# Reshaping a minibinder against a Hamadaea heavy metal-binding domain-containing protein

The surface covered by this 67-residue minibinder combined an exposed hydrophobic patch, an arginine-rich helix and neighbouring strands bearing proline and tryptophan. It belonged to a heavy metal-binding domain-containing protein from Hamadaea.

Target sequence, possibly one domain of the protein: MSESAKGVGRRRVPTMMIGRAPVMALPAGVVVVTTDEIAGYAPDVILGLVVGVAPHSTSPFKEGLRSVFDGHGVDDAVRVRLMMRSRAEAIERMAAHARDIGADAVLGMRFDHRQVTDGWAEVCAYGTAVRTIRISRRRL

Starting binder: SEGFTEEELEQFVEVFQEIMEDMFENGGKGLSEEMLEKLRDLLSPDSPLSEQVREKLRKFVDHLQNQ

Here is the predicted structure of the unmutated complex.
């Protein structure tokens, strides 16, 4: 069921195309979603579980940050950014795992957090790695 | 002295994340010798980090080493 690429293969395609290509591509070239589906695509091959793990500081590091910044809100901004970076790193590592096994997407992505020590947690991103195929019958 | 610019916030977070990862790989038992050497360079006047970022990082590292 191929066909929609006639005459377009010679041109650069815009980075984001809604409804026909991955809407949000990660640097690893893998689309990650929390849903079981990507509009316009179906799973062709289920490749299995993929996982990415990153460290995340917890309350004891928060106290050290408060001590250094004297509570003027910078410590909270740092903490929020660190949390966001840890989650992004976990996603990137999961996506790299997916790419390495031949996936072009991860479905049903979730986070899980596990306390490792008093000062540390692991941020885990996991999901189902798939290779997709474009659906010839469009959904509108 | 209390406020970071967006660039200073990014600088601090970048180095802090490296510290976190080093300590995590070292079993939470403190900074590796490799990280301590890197921090010495990053905290020097020749570093691309702003003076305010270096001051806050130095205090934070001192806090960690006194745990």

The binder's first helix ran past target Arg81, Arg85 and Phe61 toward Pro55 and Trp120, while its third helix lay against target Gly64 and Val68. Each round applied one or two substitutions to the incumbent, the best design up to that point. All structures were modelled, so every effect on binding is a prediction rather than a measurement.

## Round 1: K59Q

K59Q left predicted affinity about the same, and the starting design remained the incumbent. In the binder's third helix, glutamine rested against target Val68 as lysine had, suggesting that this contact did not need a charge.

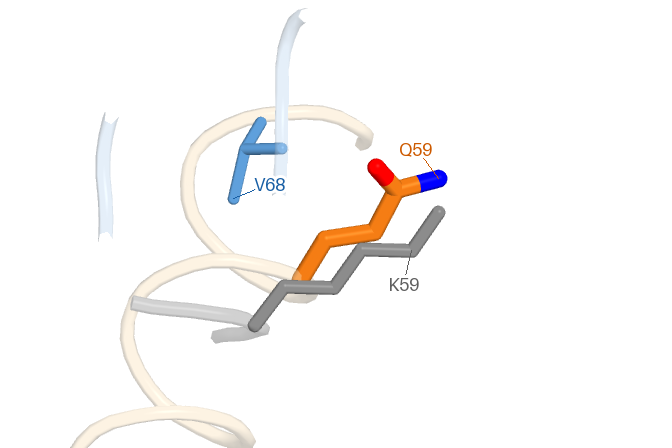
K59Q beside target Val68, with the old side chain gray, the new one orange and the target residue blue. Here and below, any dashes link polar atoms that lie close in one sampled model; a bond that most other predictions lack is treated as absent in the text.

## Round 2: E10D

E10D was computed to be neutral and was not kept. Glu10, in the binder's first helix, formed salt bridges with target Arg81 and Arg85. The shorter aspartate held only Arg81, so the second bridge appeared dispensable.

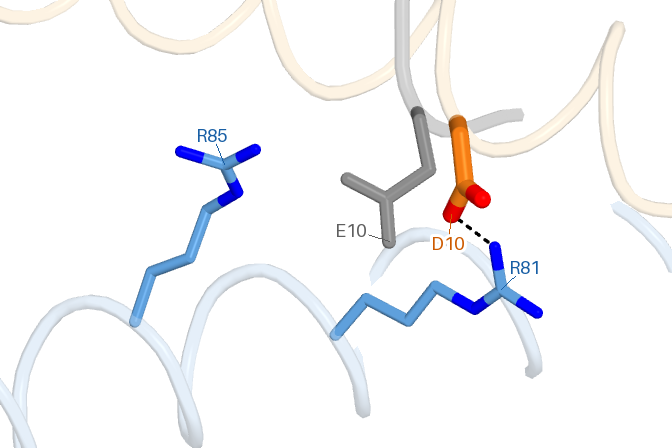
E10D with target Arg81 and Arg85.

## Round 3: V13D

V13D gave a poorer predicted binder and was discarded. First-helix Val13 nestled among target Val78, Arg81, Leu82 and Arg85. The aspartate variant could not be placed reliably; burying a charge probably cost more than the nearby arginines could repay.

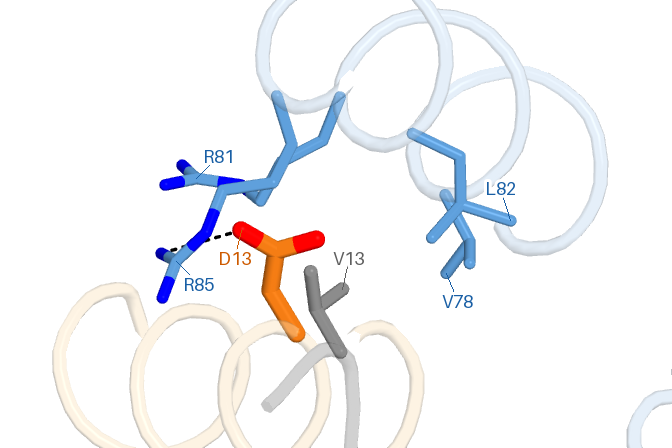
V13D with target Val78, Arg81, Leu82 and Arg85.

## Round 4: E14D and M20Q

With E14D and M20Q, predicted affinity increased, and both entered the incumbent. Binder Glu14 had only grazed target Arg85, whereas Asp14 formed a salt bridge with it. Further along the first helix, Gln20 kept methionine's contacts with target His56, Ser57, Phe61 and Trp120 and added a hydrogen bond to the Ser57 backbone. Either substitution, or both, could have produced the gain.

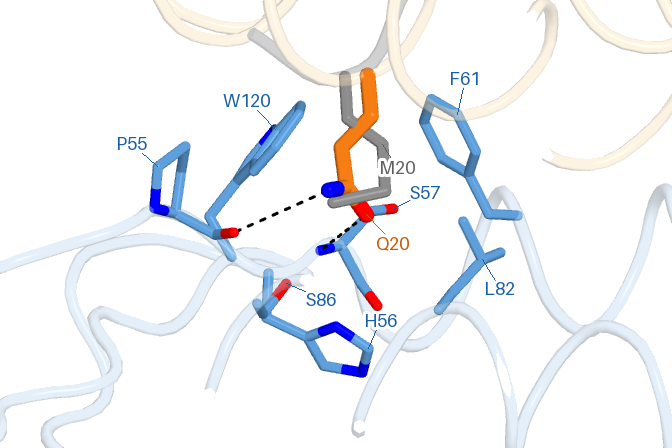
M20Q among target residues including His56, Ser57, Phe61 and Trp120.

## Round 5: K59M

K59M made no appreciable difference to predicted binding, so the incumbent stood. Methionine settled against target Val68, which lysine now only brushed. Elsewhere, binder Phe60 reached Val68 and binder Glu21 paired with target Arg93, showing that extra contacts need not improve a design.

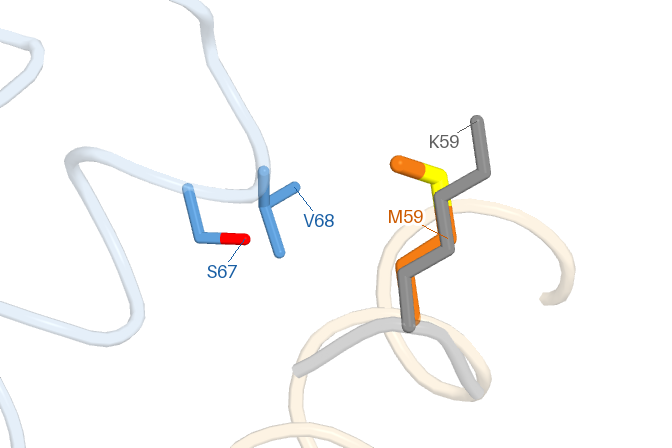
K59M beside target Ser67 and Val68.

## Round 6: E6D and L64D

The predicted effect of E6D with L64D was neutral, and neither was retained. Binder Glu6 had bridged to target Arg81, and binder Leu64 had skimmed target Pro60; neither aspartate made a lasting contact. Binder Gln20 also lost its hydrogen bond to target Ser57, without evident net cost.

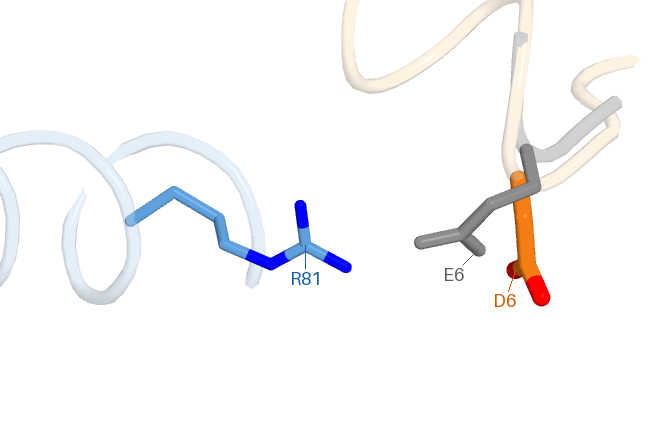
E6D beside target Arg81.

## Round 7: F24R

F24R produced a better predicted binder, which became the incumbent. At this first-helix position, arginine lay against target Pro55 and Trp120, as phenylalanine had. Binder Gln17 stopped packing against target Arg85, and binder Gln20 lost its Ser57 hydrogen bond and Trp120 contact on the target. These changes did not explain the improvement.

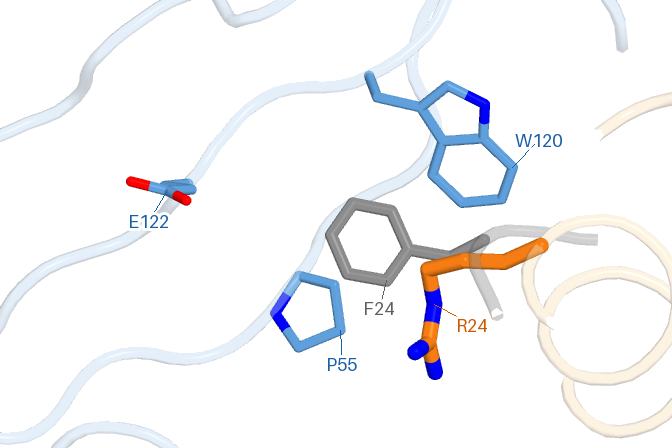
F24R with target Pro55, Trp120 and Glu122.

## Round 8: G3V

G3V left the design about as likely to bind, by the model, and was dropped. Gly3, in the binder's opening loop, scarcely reached target Val74, and valine found no stable partner.

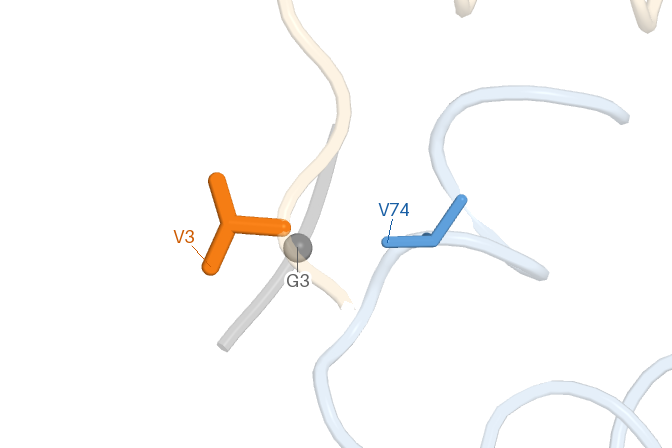
G3V near target Val74.

## Round 9: F16A

F16A was computed to be favorable and was carried forward. First-helix Phe16 had touched target Phe61, Leu65 and Leu82; alanine reached only Leu82. However, binder Ile19 met target Phe61 as binder Met23 left it, binder Gln17 regained its packing against target Arg85, and binder Gln20 hydrogen-bonded to the target's Pro55 backbone. Removing the bulky ring may have let the helix seat differently.

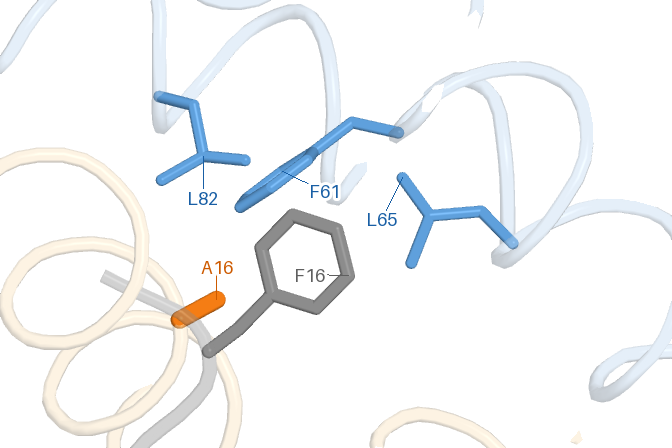
F16A with target Phe61, Leu65 and Leu82.

## Round 10: D14Q and Q20P

D14Q with Q20P sharply decreased predicted affinity, and the incumbent stayed. Binder position 14 lost its salt bridge to target Arg85. Binder Pro20 still touched the target but lacked glutamine's hydrogen bonds to target Ser86 and the Pro55 and Ser57 backbones. Proline may also have distorted the helix, although the two substitutions' effects could not be separated.

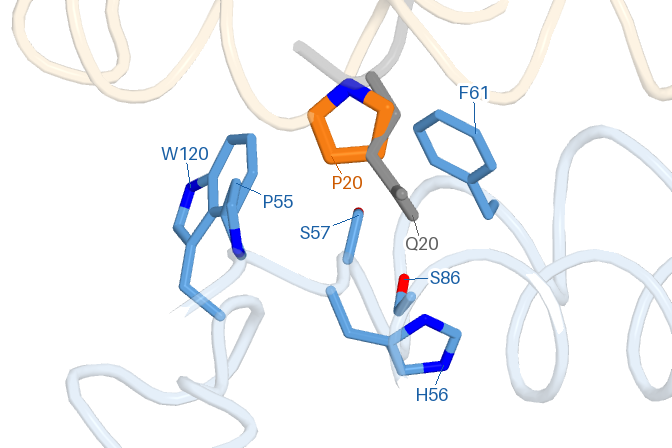
Q20P among target residues including Pro55, Ser57 and Ser86.

## Round 11: E10Q and K56M

E10Q and K56M together had a negative predicted effect and were rejected. Binder position 10 traded salt bridges with target Arg81 and Arg85 for a hydrogen bond to Arg81. In the binder's third helix, Met56 preserved packing against target Val68 and Phe69 but lost lysine's hydrogen bond to the Val68 backbone. Either polar loss might have mattered.

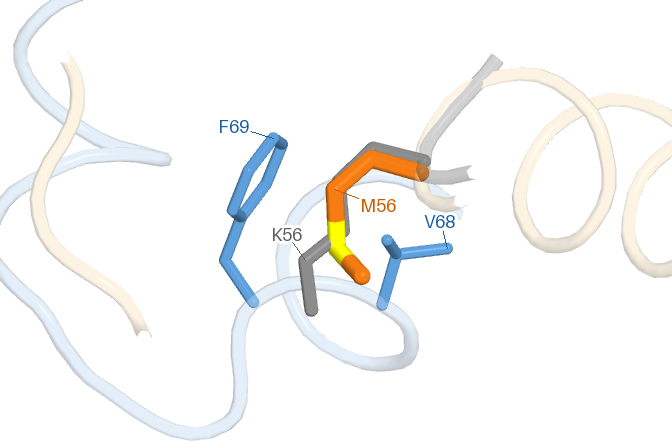
K56M beside target Val68 and Phe69.

## Round 12: H63F

H63F left predicted affinity essentially unchanged and was not adopted. Third-helix His63 touched target Glu63 and Gly64, hydrogen-bonding to the latter's backbone. Phenylalanine gave up that bond but extended to target Ser67, perhaps an even exchange.

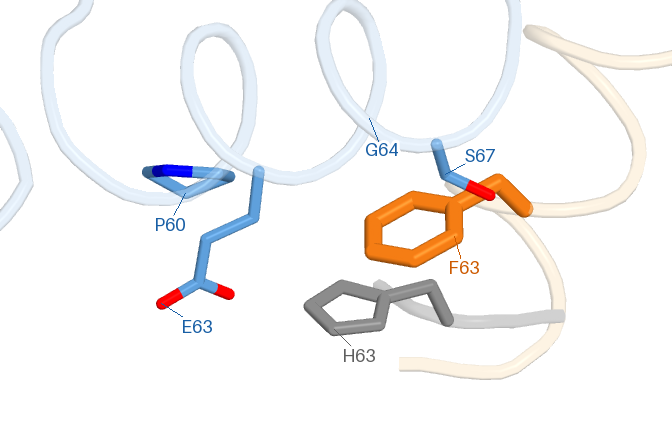
H63F with target Pro60, Glu63, Gly64 and Ser67.

## Round 13: Q20V

Q20V made the design less likely to bind, by the model, so glutamine stayed. Valine touched only target Phe61, and binder Glu21 lost its hold on target Pro55 and Arg93. The short, nonpolar side chain apparently lacked both the reach and the hydrogen bonding that suited this site.

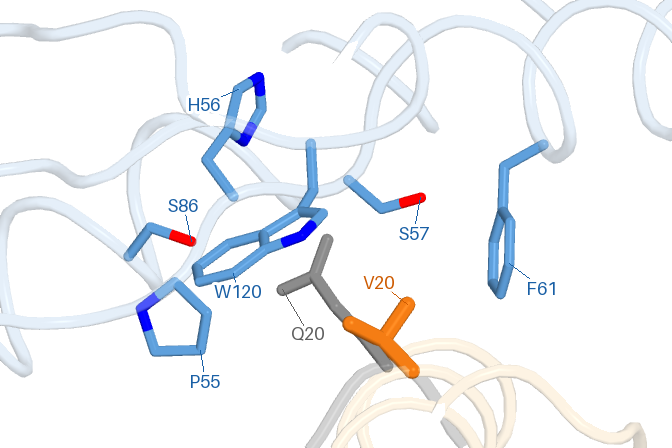
Q20V among target residues including Pro55, Ser57 and Phe61.

## Round 14: V13Q

V13Q yielded a much poorer predicted binder and was discarded. As with aspartate, no dependable bound arrangement emerged. Because glutamine is uncharged, charge alone could not explain both results; the site between target Val78 and Leu82 probably favored a compact hydrophobic side chain.

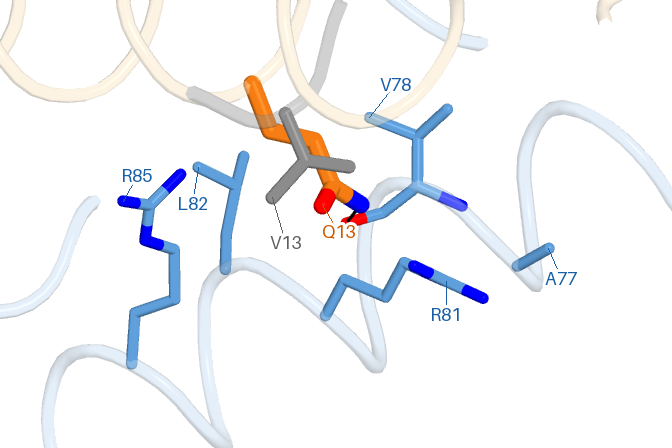
V13Q with target Ala77, Val78, Arg81, Leu82 and Arg85.

## Round 15: Q20I

Q20I was computed to be unfavorable, leaving the incumbent in place. Isoleucine contacted target Ser57, Phe61, Leu82 and Trp120 but could not replace glutamine's hydrogen bonds. Binder Glu21 also lost its bridge to target Arg93 and sat near the similarly charged target Glu89. Broader packing than valine's was evidently insufficient, suggesting that polarity mattered.

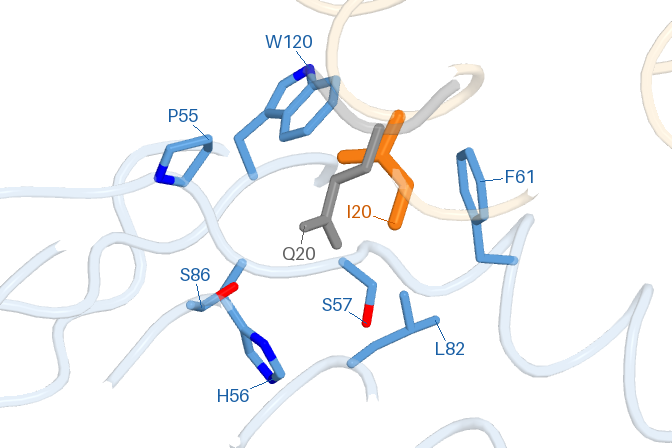
Q20I among target residues including Ser57, Phe61, Leu82 and Trp120.

## Round 16: Q17Y

Q17Y increased predicted affinity and joined the incumbent. First-helix Gln17 had leaned on and hydrogen-bonded to target Arg85, whereas tyrosine spread across target Leu82, Arg85, Ser86 and Glu89. Binder Gln20 and Met23 also gained packing against target Pro55 and Phe61, respectively. The wider coverage plausibly outweighed the lost hydrogen bond.

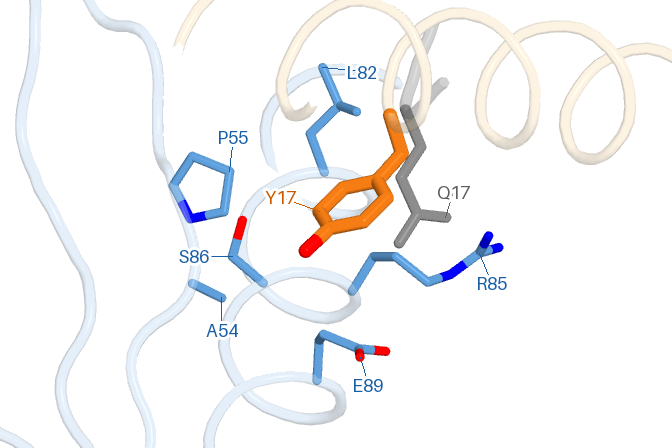
Q17Y among target residues including Leu82, Arg85, Ser86 and Glu89.

## Round 17: R24K

R24K gave a comparable predicted binder, and arginine was retained. Lysine kept the contacts with target Pro55 and Trp120 and avoided arginine's close approach to positively charged target Arg93, with no evident benefit.

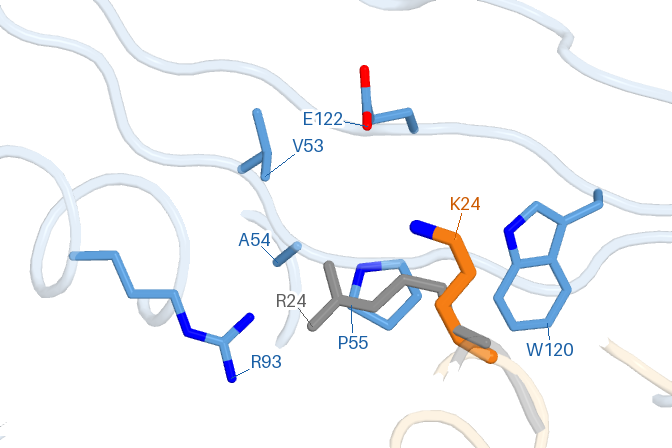
R24K among target residues including Pro55, Arg93 and Trp120.

## Round 18: A16F and E21V

A16F with E21V had a strongly negative predicted effect, and neither was kept. The restored binder Phe16 again touched target Phe61, Leu65 and Leu82, while binder Val21 lost glutamate's contact with target Pro55 and salt bridge to Arg93. Round 9 made the returning ring a suspect, but each substitution's share remained unknown.

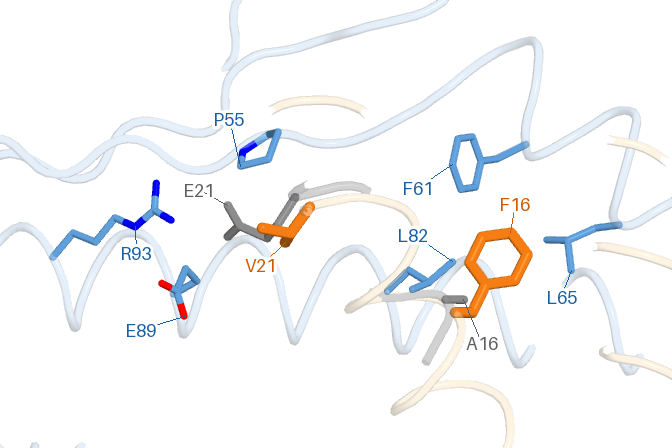
A16F and E21V with target Pro55, Phe61, Leu65, Leu82, Glu89 and Arg93.

## Round 19: F12Y

F12Y was neutral for predicted binding, and the incumbent held. In the binder's first helix, either ring lay against target Leu65, Phe69 and Val78, so the added hydroxyl seemed merely tolerated.

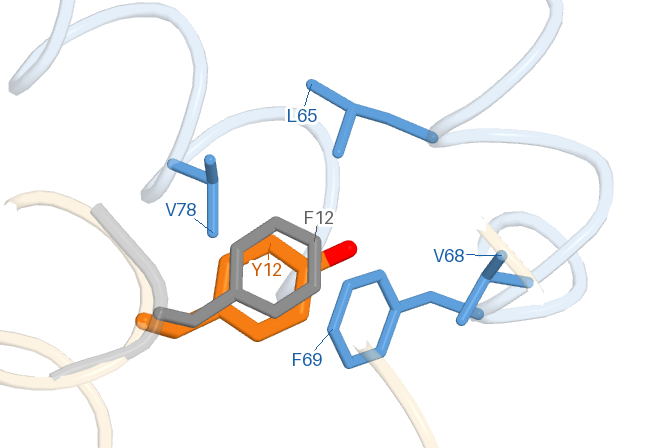
F12Y with target Leu65, Val68, Phe69 and Val78.

## The resulting design and the target's preferences

The best design carried E14D, F16A, Q17Y, M20Q and F24R. It was a far better predicted binder than the starting design, with a confidently modelled interface.

Final binder: SEGFTEEELEQFVDVAYEIQEDMRENGGKGLSEEMLEKLRDLLSPDSPLSEQVREKLRKFVDHLQNQ

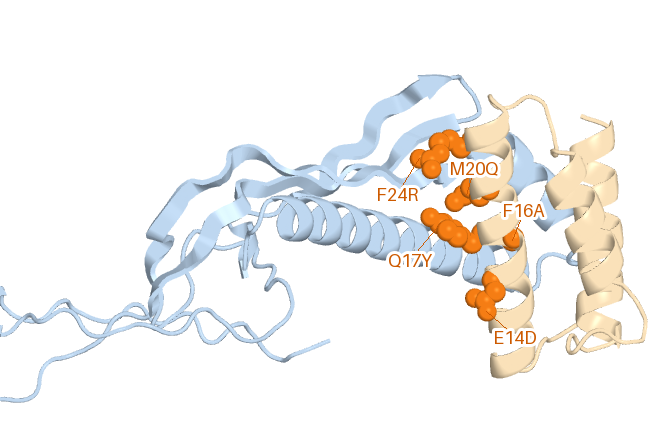
The whole final complex, with the target pale blue, the binder pale orange and side chains that differ from the start as orange spheres.

The predictions favored a first helix with compact, hydrophobic Val13, small Ala16 and broad, aromatic Tyr17 gathered around target Leu82, with either tested ring at binder position 12. They also favored binder Gln20, whose amide could hydrogen-bond to the target's strand backbone and Ser86, and arginine or lysine at binder position 24 against target Pro55 and Trp120.

Binder Asp14 and Glu21 paired with target Arg85 and Arg93, and third-helix Lys56 bonded to the target's Val68 backbone, although none was tested alone. Substitutions at binder positions 3, 59 and 63 made little difference.

The predictions argued against polar residues at binder position 13, phenylalanine at 16 or 24, and branched hydrophobic residues at 20. More tentatively, since the evidence came from paired substitutions, they disfavored proline at 20 and removing the negative charge at 10, 14 or 21.